Client: My target is a DUF1232 domain-containing protein from Alphaproteobacteria: MTNPSTPTLKVEFELSESDLAFFRDRLDKAREDRADLDESRITAGVADMISKALASNPPEFVRSRLGQLGPLIGMLDDADWKLEGEDRERVLNALAYFSDPEDLIPDATPGIGYVDDAIMIELVAGGLAPELEAYADFVAHREDLKTPEATEMPPLEDVRKVMQNRMRRRRGRAKAGGSWGHSTGSVHHYF

My starting antibody Fv is: VH: QVQLLQSGAELVRPGASVTLSCKASGYTFTDYAMHWVKQTPVRGLDWIGAFVPIADLSASNQKVKGRAILTADKSSSTAYMELRSLTSEDSAVYYCTRDRNGTDKDVWGTGTTVTVSS VL: DVLMTQTPLSLPVSLGGQASISCRSSQSLLYGNTYDLLEWYLQKPGQSPKLLIYKVSDRASGVPDRFSGSGSGTDFTLKISRVETEDLGVYYCFQSRGLPYTFGGGTKLEIK

Here is the predicted structure of the unmutated complex.
Amino acid sequence: MTNPSTPTLKVEFELSESDLAFFRDRLDKAREDRADLDESRITAGVADMISKALASNPPEFVRSRLGQLGPLIGMLDDADWKLEGEDRERVLNALAYFSDPEDLIPDATPGIGYVDDAIMIELVAGGLAPELEAYADFVAHREDLKTPEATEMPPLEDVRKVMQNRMRRRRGRAKAGGSWGHSTGSVHHYF
Amino acid sequence: QVQLLQSGAELVRPGASVTLSCKASGYTFTDYAMHWVKQTPVRGLDWIGAFVPIADLSASNQKVKGRAILTADKSSSTAYMELRSLTSEDSAVYYCTRDRNGTDKDVWGTGTTVTVSS
Amino acid sequence: DVLMTQTPLSLPVSLGGQASISCRSSQSLLYGNTYDLLEWYLQKPGQSPKLLIYKVSDRASGVPDRFSGSGSGTDFTLKISRVETEDLGVYYCFQSRGLPYTFGGGTKLEIK
């Protein structure tokens, strides 16, 4: 038995279909309001939102969720990853909500600001988990190629293709409501 | 006490690049965004961009898009701005400033003068 | 871009007098239905800018209460009662409501 060095409080709850509909409606409205979105405006708006949220000195659980948006923007900007087409549009559409404060869920409490938007970040990151996992593996491989032992590792372009194919396969399974019956289906399906 | 120490004056030729540094002390560097502001006698103050250390994100003014690269070294609590393809219009004083609450820039660096001359 | 128009460009004032500086934005600065993101800075010759007012009317630490800000939406005002020599310099308004963030053109406060 181990004693924690500091006390923690863990809170868990499930989101019902009506809860998810609430968040989904907010995401859909943001996408509609920003038809034909300029990518640079979306990514800059997200950086602006994160900066403002961090400046409120939020609790660590909020702060860590704000950090999860970084890799989504990183994969859009990564010239080696070459995110294109529908794959790119999925990421941009998911980020659209965070690019304009008018779309954010109102914050009534100082010091806990953006908590509802942290929940939205968690939902977006969960819905794009295949993308995030594939990109993380790609970045890790690229770093490994910088080592002296890299001579027998797959070329970066081949790894990119493998990781993006895996990403699309996993996304297709989640969209079709496939074999992951142990999880809440509607969250995975939305993205 | 919160301080932002900026690198010294730069004299550079047109077409070159320059990297400006801003070392932060007295606070947790990753808790706050760092902004960069340009000043000339003719145009006054112009916002250049910001870097958000915890997310490794930057945003910049479209007027300098592609020429201003904002980065940071978290281990040394130092923000950097690289300006590329310099012209005489880039001659200015450049400030770094901390964004305290998303609503104010409460601490400013002393400024770095960049002179671009042929 | 959000245009920030300051008037006047130059404001001569007598010591002990009152000054009023106007800042107009081309778009509303209201953020999230909570507050307007409008700031005021003073820059004295040879110095870095210094924060005076944020969120329209909140004074920064150490700023005397003879500085006051007001306004909402697109029209904002900085007032300085009993002007002192330490108040001389260039005043800038600044919006951080939307990217790119923008400054006003500045108002030079000087002695008649």
């Amino acid at each position: 038995m181990t004693n924690p060095s500091t006390p923690t409080l863990k809170v868990e709850f499930e989101l019902s279909e009506s809860d998810l509909a609430f968040f989904r409606d907010r995401l859909d409205k943001a996408r509609e309001d920003r038809a034909d979105l300029d990518e640079s405006r979306i990514t800059a708006g997200v950086a602006d939102m994160i900066s403002k949220a961090l400046a409120s000195n939020p609790p660590e659980f909020v702060r860590s969720r704000l950090g999860q948006l970084g890799p989504l923007i990183g994969m859009l900007d990564d010239a080696d990853w070459k995110l294109e087409g529908e794959d790119r549009e999925r990421v941009l559409n998911a980020l659209a909500y965070f690019s304009d404060p008018e779309d954010l869920i109102p914050d009534a409490t100082p010091g806990i600001g953006y908590v509802d938007d942290a929940i939205m970040i968690e939902l977006v990151a969960g819905g794009l988990a295949p993308e995030l996992e594939a990109y993380a593996d790609f970045v890790a491989h690229r770093e490994d190629l910088k080592t002296p032992e890299a001579t027998e590792m797959p070329p970066l372009e081949d790894v990119r293709k493998v990781m993006q194919n895996r990403m699309r396969r996993r996304r297709g399974r989640a969209k079709a409501g496939g074999s992951w019956g142990h999880s809440t289906g509607s969250v995975h399906h939305y993205f | 006490q919160v301080q932002l120490l900026q690198s010294g004056a730069e004299l550079v030729r047109p077409g070159a690049s320059v990297t400006l540094s801003c070392k932060a002390s007295g606070y947790t560097f990753t808790d706050y965004a760092m902004h960069w502001v340009k000043q000339t006698p003719v145009r006054g103050l112009d916002w250049i961009g910001a870097f958000v250390p915890i997310a490794d994100l930057s945003a910049s003014n479209q007027k300098v898009k592609g020429r201003a690269i904002l980065t940071a070294d978290k281990s040394s609590s130092t923000a950097y701005m690289e300006l590329r393809s310099l012209t005489s219009e880039d001659s200015a004083v450049y400030y770094c400033t901390r964004d305290r609450n998303g609503t104010d820039k409460d601490v400013w660096g002393t400024g770095t003068t960049v002179t671009v001359s042929s | 871009d959000v245009l920030m128009t300051q008037t006047p460009l130059s404001l001569p004032v007598s010591l002990g007098g009152q000054a009023s500086i106007s800042c107009r934005s081309s778009q509303s600065l209201l953020y999230g239905n909570t507050y307007d993101l409008l700031e005021w800075y003073l820059q004295k010759p040879g110095q870095s800018p210094k924060l005076l007012i944020y969120k329209v009317s909140d004074r920064a630490s150490g700023v005397p209460d003879r500085f006051s800000g007001s306004g909402s939406g697109t029209d904002f005002t900085l007032k300085i009662s009993r002007v002192e020599t330490e108040d001389l310099g260039v005043y800038y308004c600044f919006q951080s409501r939307g990217l790119p963030y923008t400054f006003g053109g500045g108002t030079k406060l000087e002695i008649k």

How does it sit?

Consultant: All structures and binding outcomes here are computed from modelled interfaces, not measured. H: and L: mark heavy- and light-chain residues, numbered sequentially along each chain; unprefixed residues are the target's.

The Fv lies against helices. In CDR-H2, H:Val52 meets Ser51, H:Ile54 meets Leu54 and Arg63, H:Ala55 meets Ile50, and H:Leu57 covers Ala47, Gly70 and Ile73. H:Asp31 forms a salt bridge with Arg63. The light chain gathers around Asp48 and Lys52, with L:Tyr101 hydrogen-bonding to both.

Client: After H:p.Val52Pro with L:p.Leu37Gly, does binding go down?

Consultant: No, predicted binding stays level, so the template, our best design so far, stands. H:Pro52 touches Ile50 as well as Ser51, while L:Gly37 loses leucine's contact with Lys52. The effects may cancel.

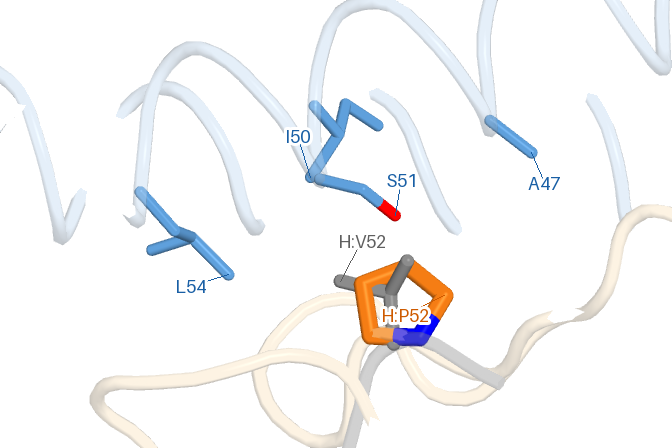
H:p.Val52Pro near Ile50 and Ser51, with the old side chain gray, the new orange and target residues blue. Here and below, any dashes link polar atoms that lie close in one sampled model; the discussion ignores those that don't recur across predictions.

Client: Would you keep H:p.Ser58Pro or drop it?

Consultant: Keep it as the template; predicted binding improves. Serine only grazes Ala47, and proline makes no lasting contact, so it may act by stiffening the loop. H:Leu57 replaces H:Ala55 against Ile50, and the L:Arg97 backbone bonds to Lys52, although the Arg63 salt bridge and L:Tyr31's contact with Pro101 disappear.

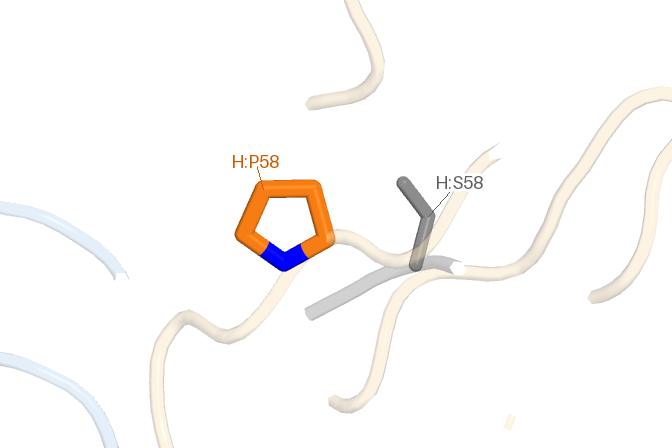
H:p.Ser58Pro, with no target residue close enough to draw.

Client: Does L:p.Ser96Asn make it bind better?

Consultant: No, modelled binding is about the same, and the template stays. Both residues hydrogen-bond to Lys52 through the backbone, which probably makes the swap unimportant.

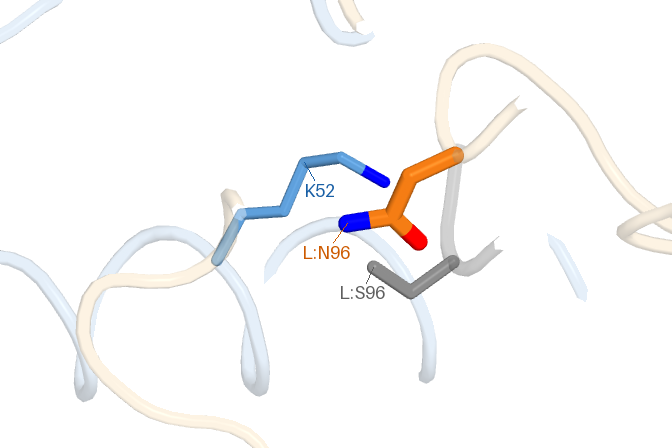
L:p.Ser96Asn beside Lys52.

Client: Does binding fall after H:p.Ile54Thr with H:p.Leu57Gly?

Consultant: Yes, predicted binding falls sharply, and this candidate has no reliable placement. In the template, H:Ile54 rests on Leu54 and Arg63, and H:Leu57 on Ile50 and Ile73. Losing hydrophobic surface is a plausible cause, but the mutations aren't separated.

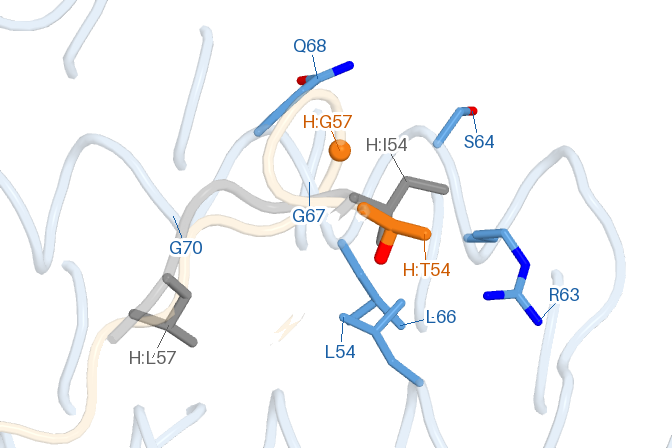
H:p.Ile54Thr and H:p.Leu57Gly laid onto the earlier pose, near Leu54, Arg63 and Gly70.

Client: Keep or drop H:p.Val52Leu with L:p.Tyr31Asp?

Consultant: Keep both in the template; computed binding improves. Their own contacts explain little: H:Leu52 only brushes Leu54, and L:Asp31 touches Lys52 less than tyrosine does, though its charge is complementary. Elsewhere, H:Leu57 gains Ser51 and Gly70, H:Pro58 reaches Gly74, and L:Leu37 loosens from Lys52.

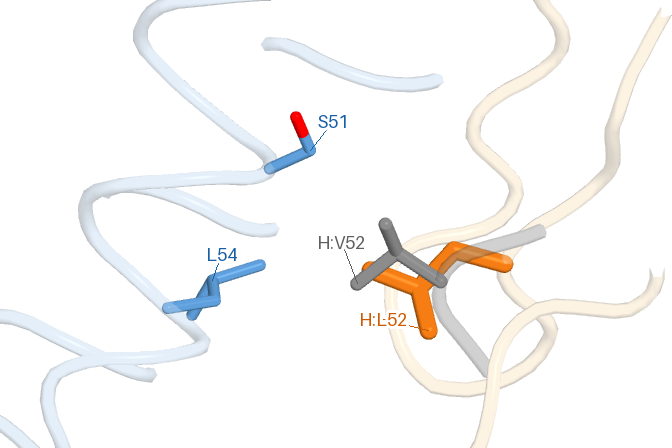
H:p.Val52Leu beside Ser51 and Leu54.

Client: Do H:p.Ile54Gly, L:p.Arg97Lys and L:p.Gly98Glu together improve binding?

Consultant: No, predicted binding is far worse, with no dependable pose. The template has H:Ile54 grazing Arg63, the L:Arg97 backbone bonding to Lys52, and L:Gly98 skimming Asp48 and Lys52. Glycine may loosen CDR-H2, or glutamate may repel Asp48.

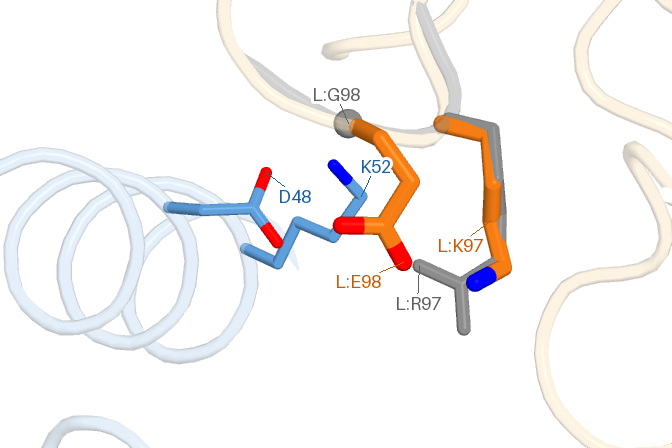
L:p.Arg97Lys and L:p.Gly98Glu laid onto the earlier pose, near Asp48 and Lys52.

Client: After H:p.Ile54Val alone, does binding go down?

Consultant: Yes, steeply in the prediction, and the pose becomes uncertain. H:Ile54 makes only glancing contact with Arg63 in this template, so contacts don't explain why one carbon matters so much. Isoleucine stays.

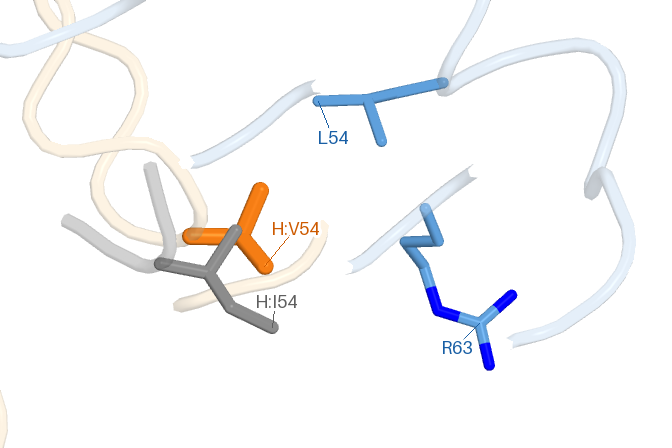
H:p.Ile54Val beside Leu54 and Arg63.

Client: Would you keep H:p.Leu57Pro?

Consultant: Drop it; expected binding suffers badly, and no convincing pose emerges. Leucine spans Ala47, Ile50, Ser51, Gly70 and Ile73, a mostly nonpolar patch. Proline probably lacks that reach and may distort the backbone.

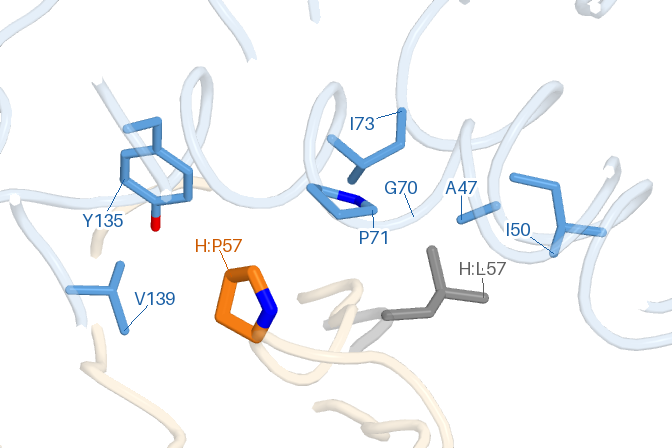
H:p.Leu57Pro laid onto the earlier pose, near Ala47, Ile50, Gly70 and Ile73.

Client: Quick question: does H:p.Gly102Leu with L:p.Leu37Ser bind better?

Consultant: Yes, predicted binding rises greatly, making this the template. Where glycine has no stable contact, H:Leu102 in CDR-H3 lies against Ser56 and forms a backbone-to-backbone hydrogen bond with Ala55. L:Ser37 gives up a faint touch on Lys52.

The pose shifts too: H:Leu52 settles onto Ala47, Ile50 and Ser51, while H:Leu57 retains only Ala47 and Ile73. The CDR-H3 foothold is a likely contributor, though neither mutation is isolated.

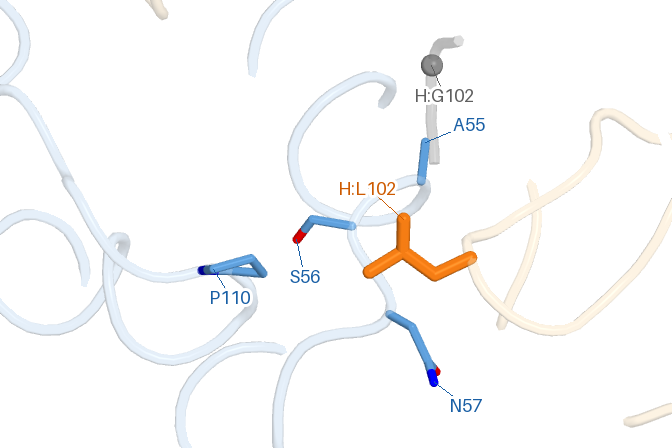
H:p.Gly102Leu near Ala55, Ser56 and Pro110, with the old binder laid onto the new pose.

Client: Does binding drop after H:p.Leu57Tyr, L:p.Gly98His and L:p.Tyr101Phe?

Consultant: Yes, computed binding drops heavily, leaving no trustworthy pose. Phenylalanine lacks the hydroxyl with which L:Tyr101 can bond to Asp48. Tyrosine might also crowd Ala47 and Ile73, and histidine might crowd Asp48 and Lys52. Any could be responsible.

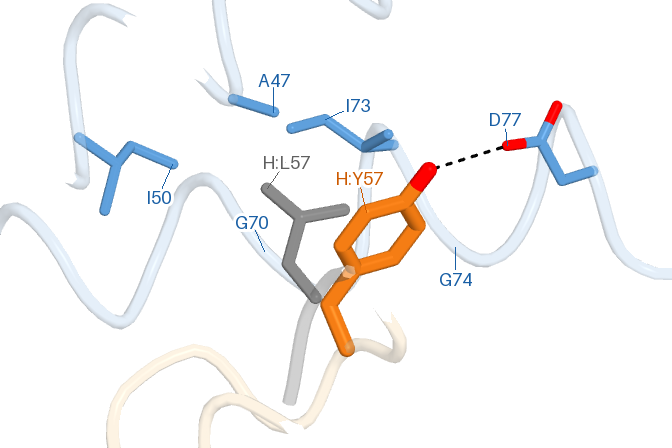
H:p.Leu57Tyr near Ala47, Ile50, Gly70 and Ile73.

Client: Keep or drop H:p.Leu52Tyr with L:p.Arg97Lys?

Consultant: Drop it; predicted binding is much worse. H:Tyr52 gains a hydrogen bond to Asp48 but leaves Ile50, while L:Lys97 preserves the backbone bond to Lys52. The pose moves, adding H:Leu102 packing against Ala55 but breaking the H:Asp31 salt bridge to Arg63, which the template has regained. The ring may be too bulky.

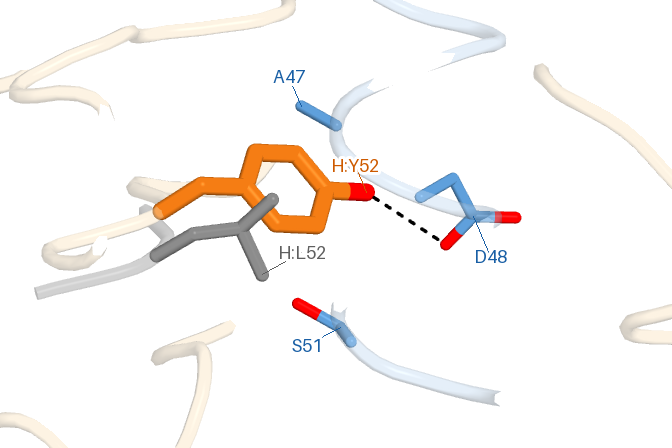
H:p.Leu52Tyr near Ala47, Asp48 and Ser51, with the old binder laid onto the new pose.

Client: Do H:p.Leu57Ser, H:p.Leu102Val and L:p.Arg97Ser help binding?

Consultant: No, this candidate is predicted to bind worse. H:Val102 keeps leucine's contacts, but H:Ser57 loses Ala47 and hardly reaches Ile73. Lys52 loses its backbone bond from L:Arg97 and its salt bridge with L:Asp31. Those losses probably outweigh H:Ile54's new contact with Gly67.

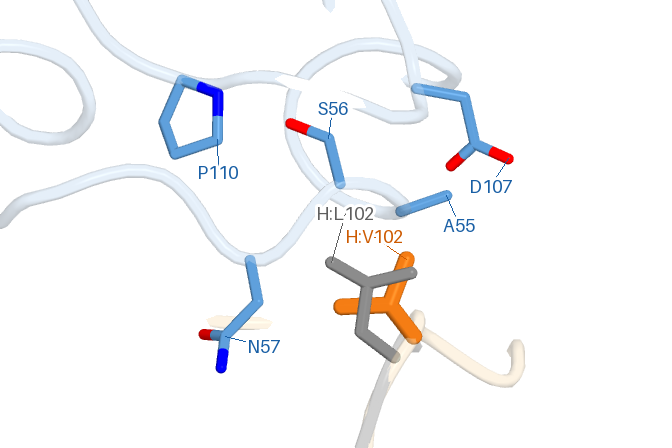
H:p.Leu102Val near Ala55, Ser56 and Pro110.

Client: After H:p.Asn101Thr, H:p.Thr103Ile and L:p.Asp31Tyr, does binding go down?

Consultant: No, modelled binding goes up instead, and all three enter the template. H:Thr101 keeps Ala55 but releases Asn57, which H:Ile103 now contacts more fully than its predecessor. The restored L:Tyr31 trades a salt bridge for packing against Lys52 and Pro101. L:Arg97 loses its bond to Lys52, but also their close approach of positive charges. Better packing and less repulsion may both contribute.

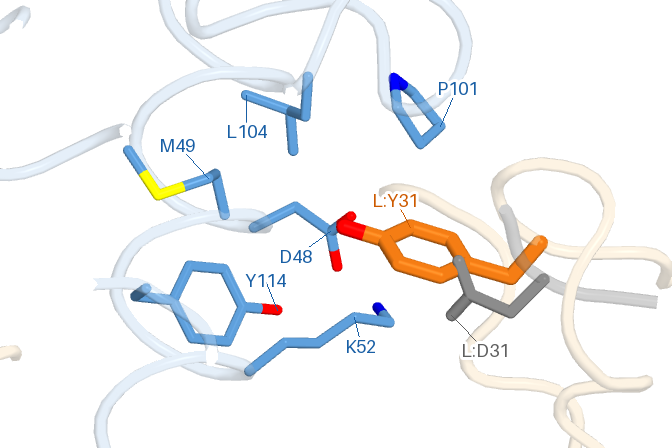
L:p.Asp31Tyr near Asp48, Lys52 and Pro101.

Client: Would you keep H:p.Ala55Gly?

Consultant: Drop it; predicted binding suffers. Alanine nestles against Gly67, whereas glycine merely skims Gly67 and Gly70. A glycine in a target helix leaves a shallow hollow, which alanine's methyl plausibly fills.

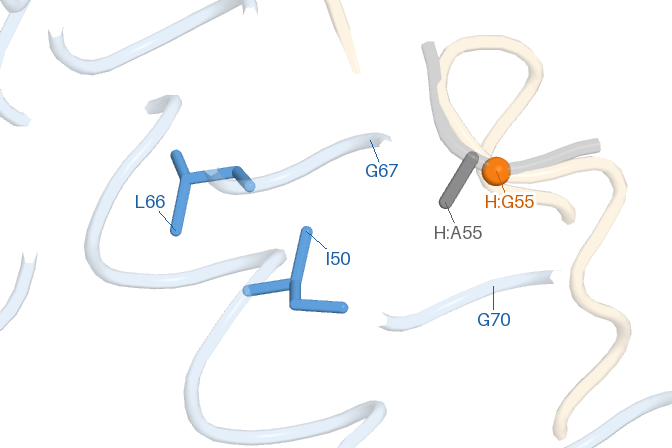
H:p.Ala55Gly near Gly67 and Gly70.

Client: Does H:p.Leu102Tyr make it bind better?

Consultant: No, computed binding stays about the same, so leucine remains. Tyrosine keeps the Ala55 backbone bond and the contacts with Ser56 and Pro110, and adds Asn57. The shared contacts seem to matter more than extra bulk.

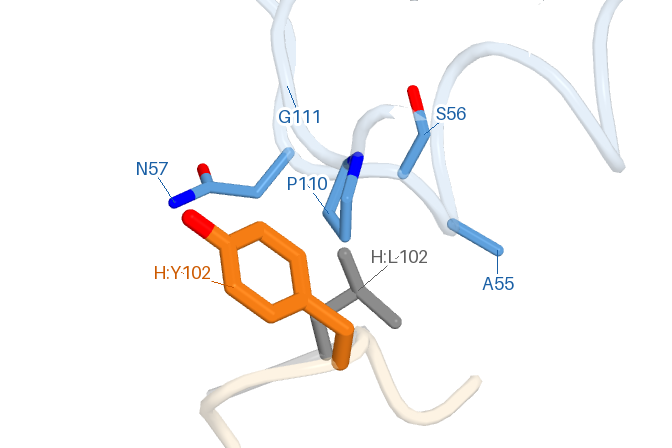
H:p.Leu102Tyr near Ala55, Ser56, Asn57 and Pro110.

Client: Does binding fall with H:p.Asp31Thr and H:p.Ile103Phe?

Consultant: Yes, predicted binding falls a long way, with no credible pose. Threonine removes a like charge near Glu60 but cannot form aspartate's salt bridge with Arg63. Phenylalanine may also fit poorly where isoleucine meets Asn57, so the cause remains open.

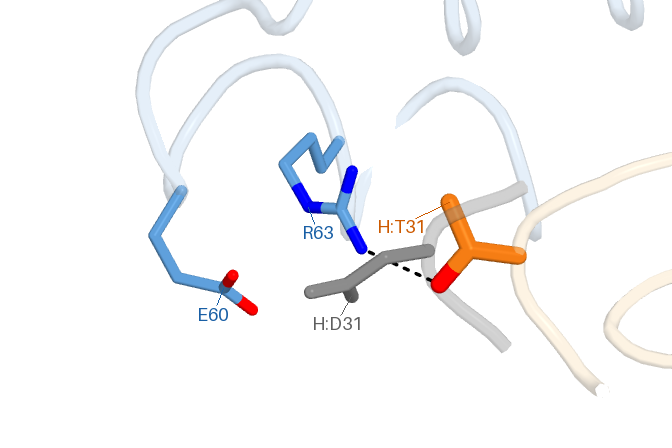
H:p.Asp31Thr beside Glu60 and Arg63.

Client: Which design comes out best?

Consultant: The template carrying H:p.Val52Leu, H:p.Ser58Pro, H:p.Asn101Thr, H:p.Gly102Leu, H:p.Thr103Ile and L:p.Leu37Ser. It is predicted to bind far better than the start, with a confidently modelled interface.

Its sequence is: VH: QVQLLQSGAELVRPGASVTLSCKASGYTFTDYAMHWVKQTPVRGLDWIGAFLPIADLPASNQKVKGRAILTADKSSSTAYMELRSLTSEDSAVYYCTRDRTLIDKDVWGTGTTVTVSS VL: DVLMTQTPLSLPVSLGGQASISCRSSQSLLYGNTYDSLEWYLQKPGQSPKLLIYKVSDRASGVPDRFSGSGSGTDFTLKISRVETEDLGVYYCFQSRGLPYTFGGGTKLEIK

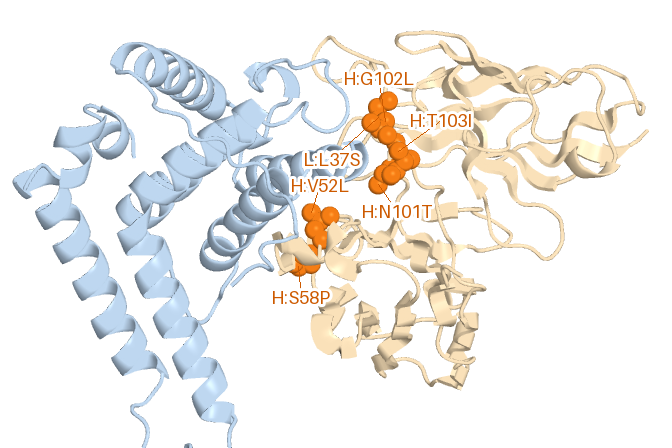
The whole final complex, with the target pale blue, the binder pale orange and side chains differing from the start as orange spheres.

Client: What does this target want from a binder?

Consultant: The predictions favor aliphatic CDR-H2 side chains against the helices: H:Leu52 on Ala47, Ile50 and Ser51; H:Ile54 on Leu54, Arg63 and Gly67; H:Ala55 on Gly67; and H:Leu57 on Ala47 and Ile73, followed by H:Pro58. In CDR-H3, they favor H:Leu102 or tyrosine, bonding to Ala55 through the backbone and flanked by H:Thr101 and H:Ile103.

The charged target residues are met by H:Asp31 at Arg63, L:Tyr101 at Asp48, and the L:Tyr31 ring and L:Ser96 backbone at Lys52.

The clearest things to avoid are shrinking H:Ile54 or H:Ala55 and replacing H:Leu57 with proline. Tyrosine in place of H:Leu52 or H:Leu57, and removing the H:Asp31 charge or L:Tyr101 hydroxyl, also look unfavorable, though that evidence comes only from combined mutations.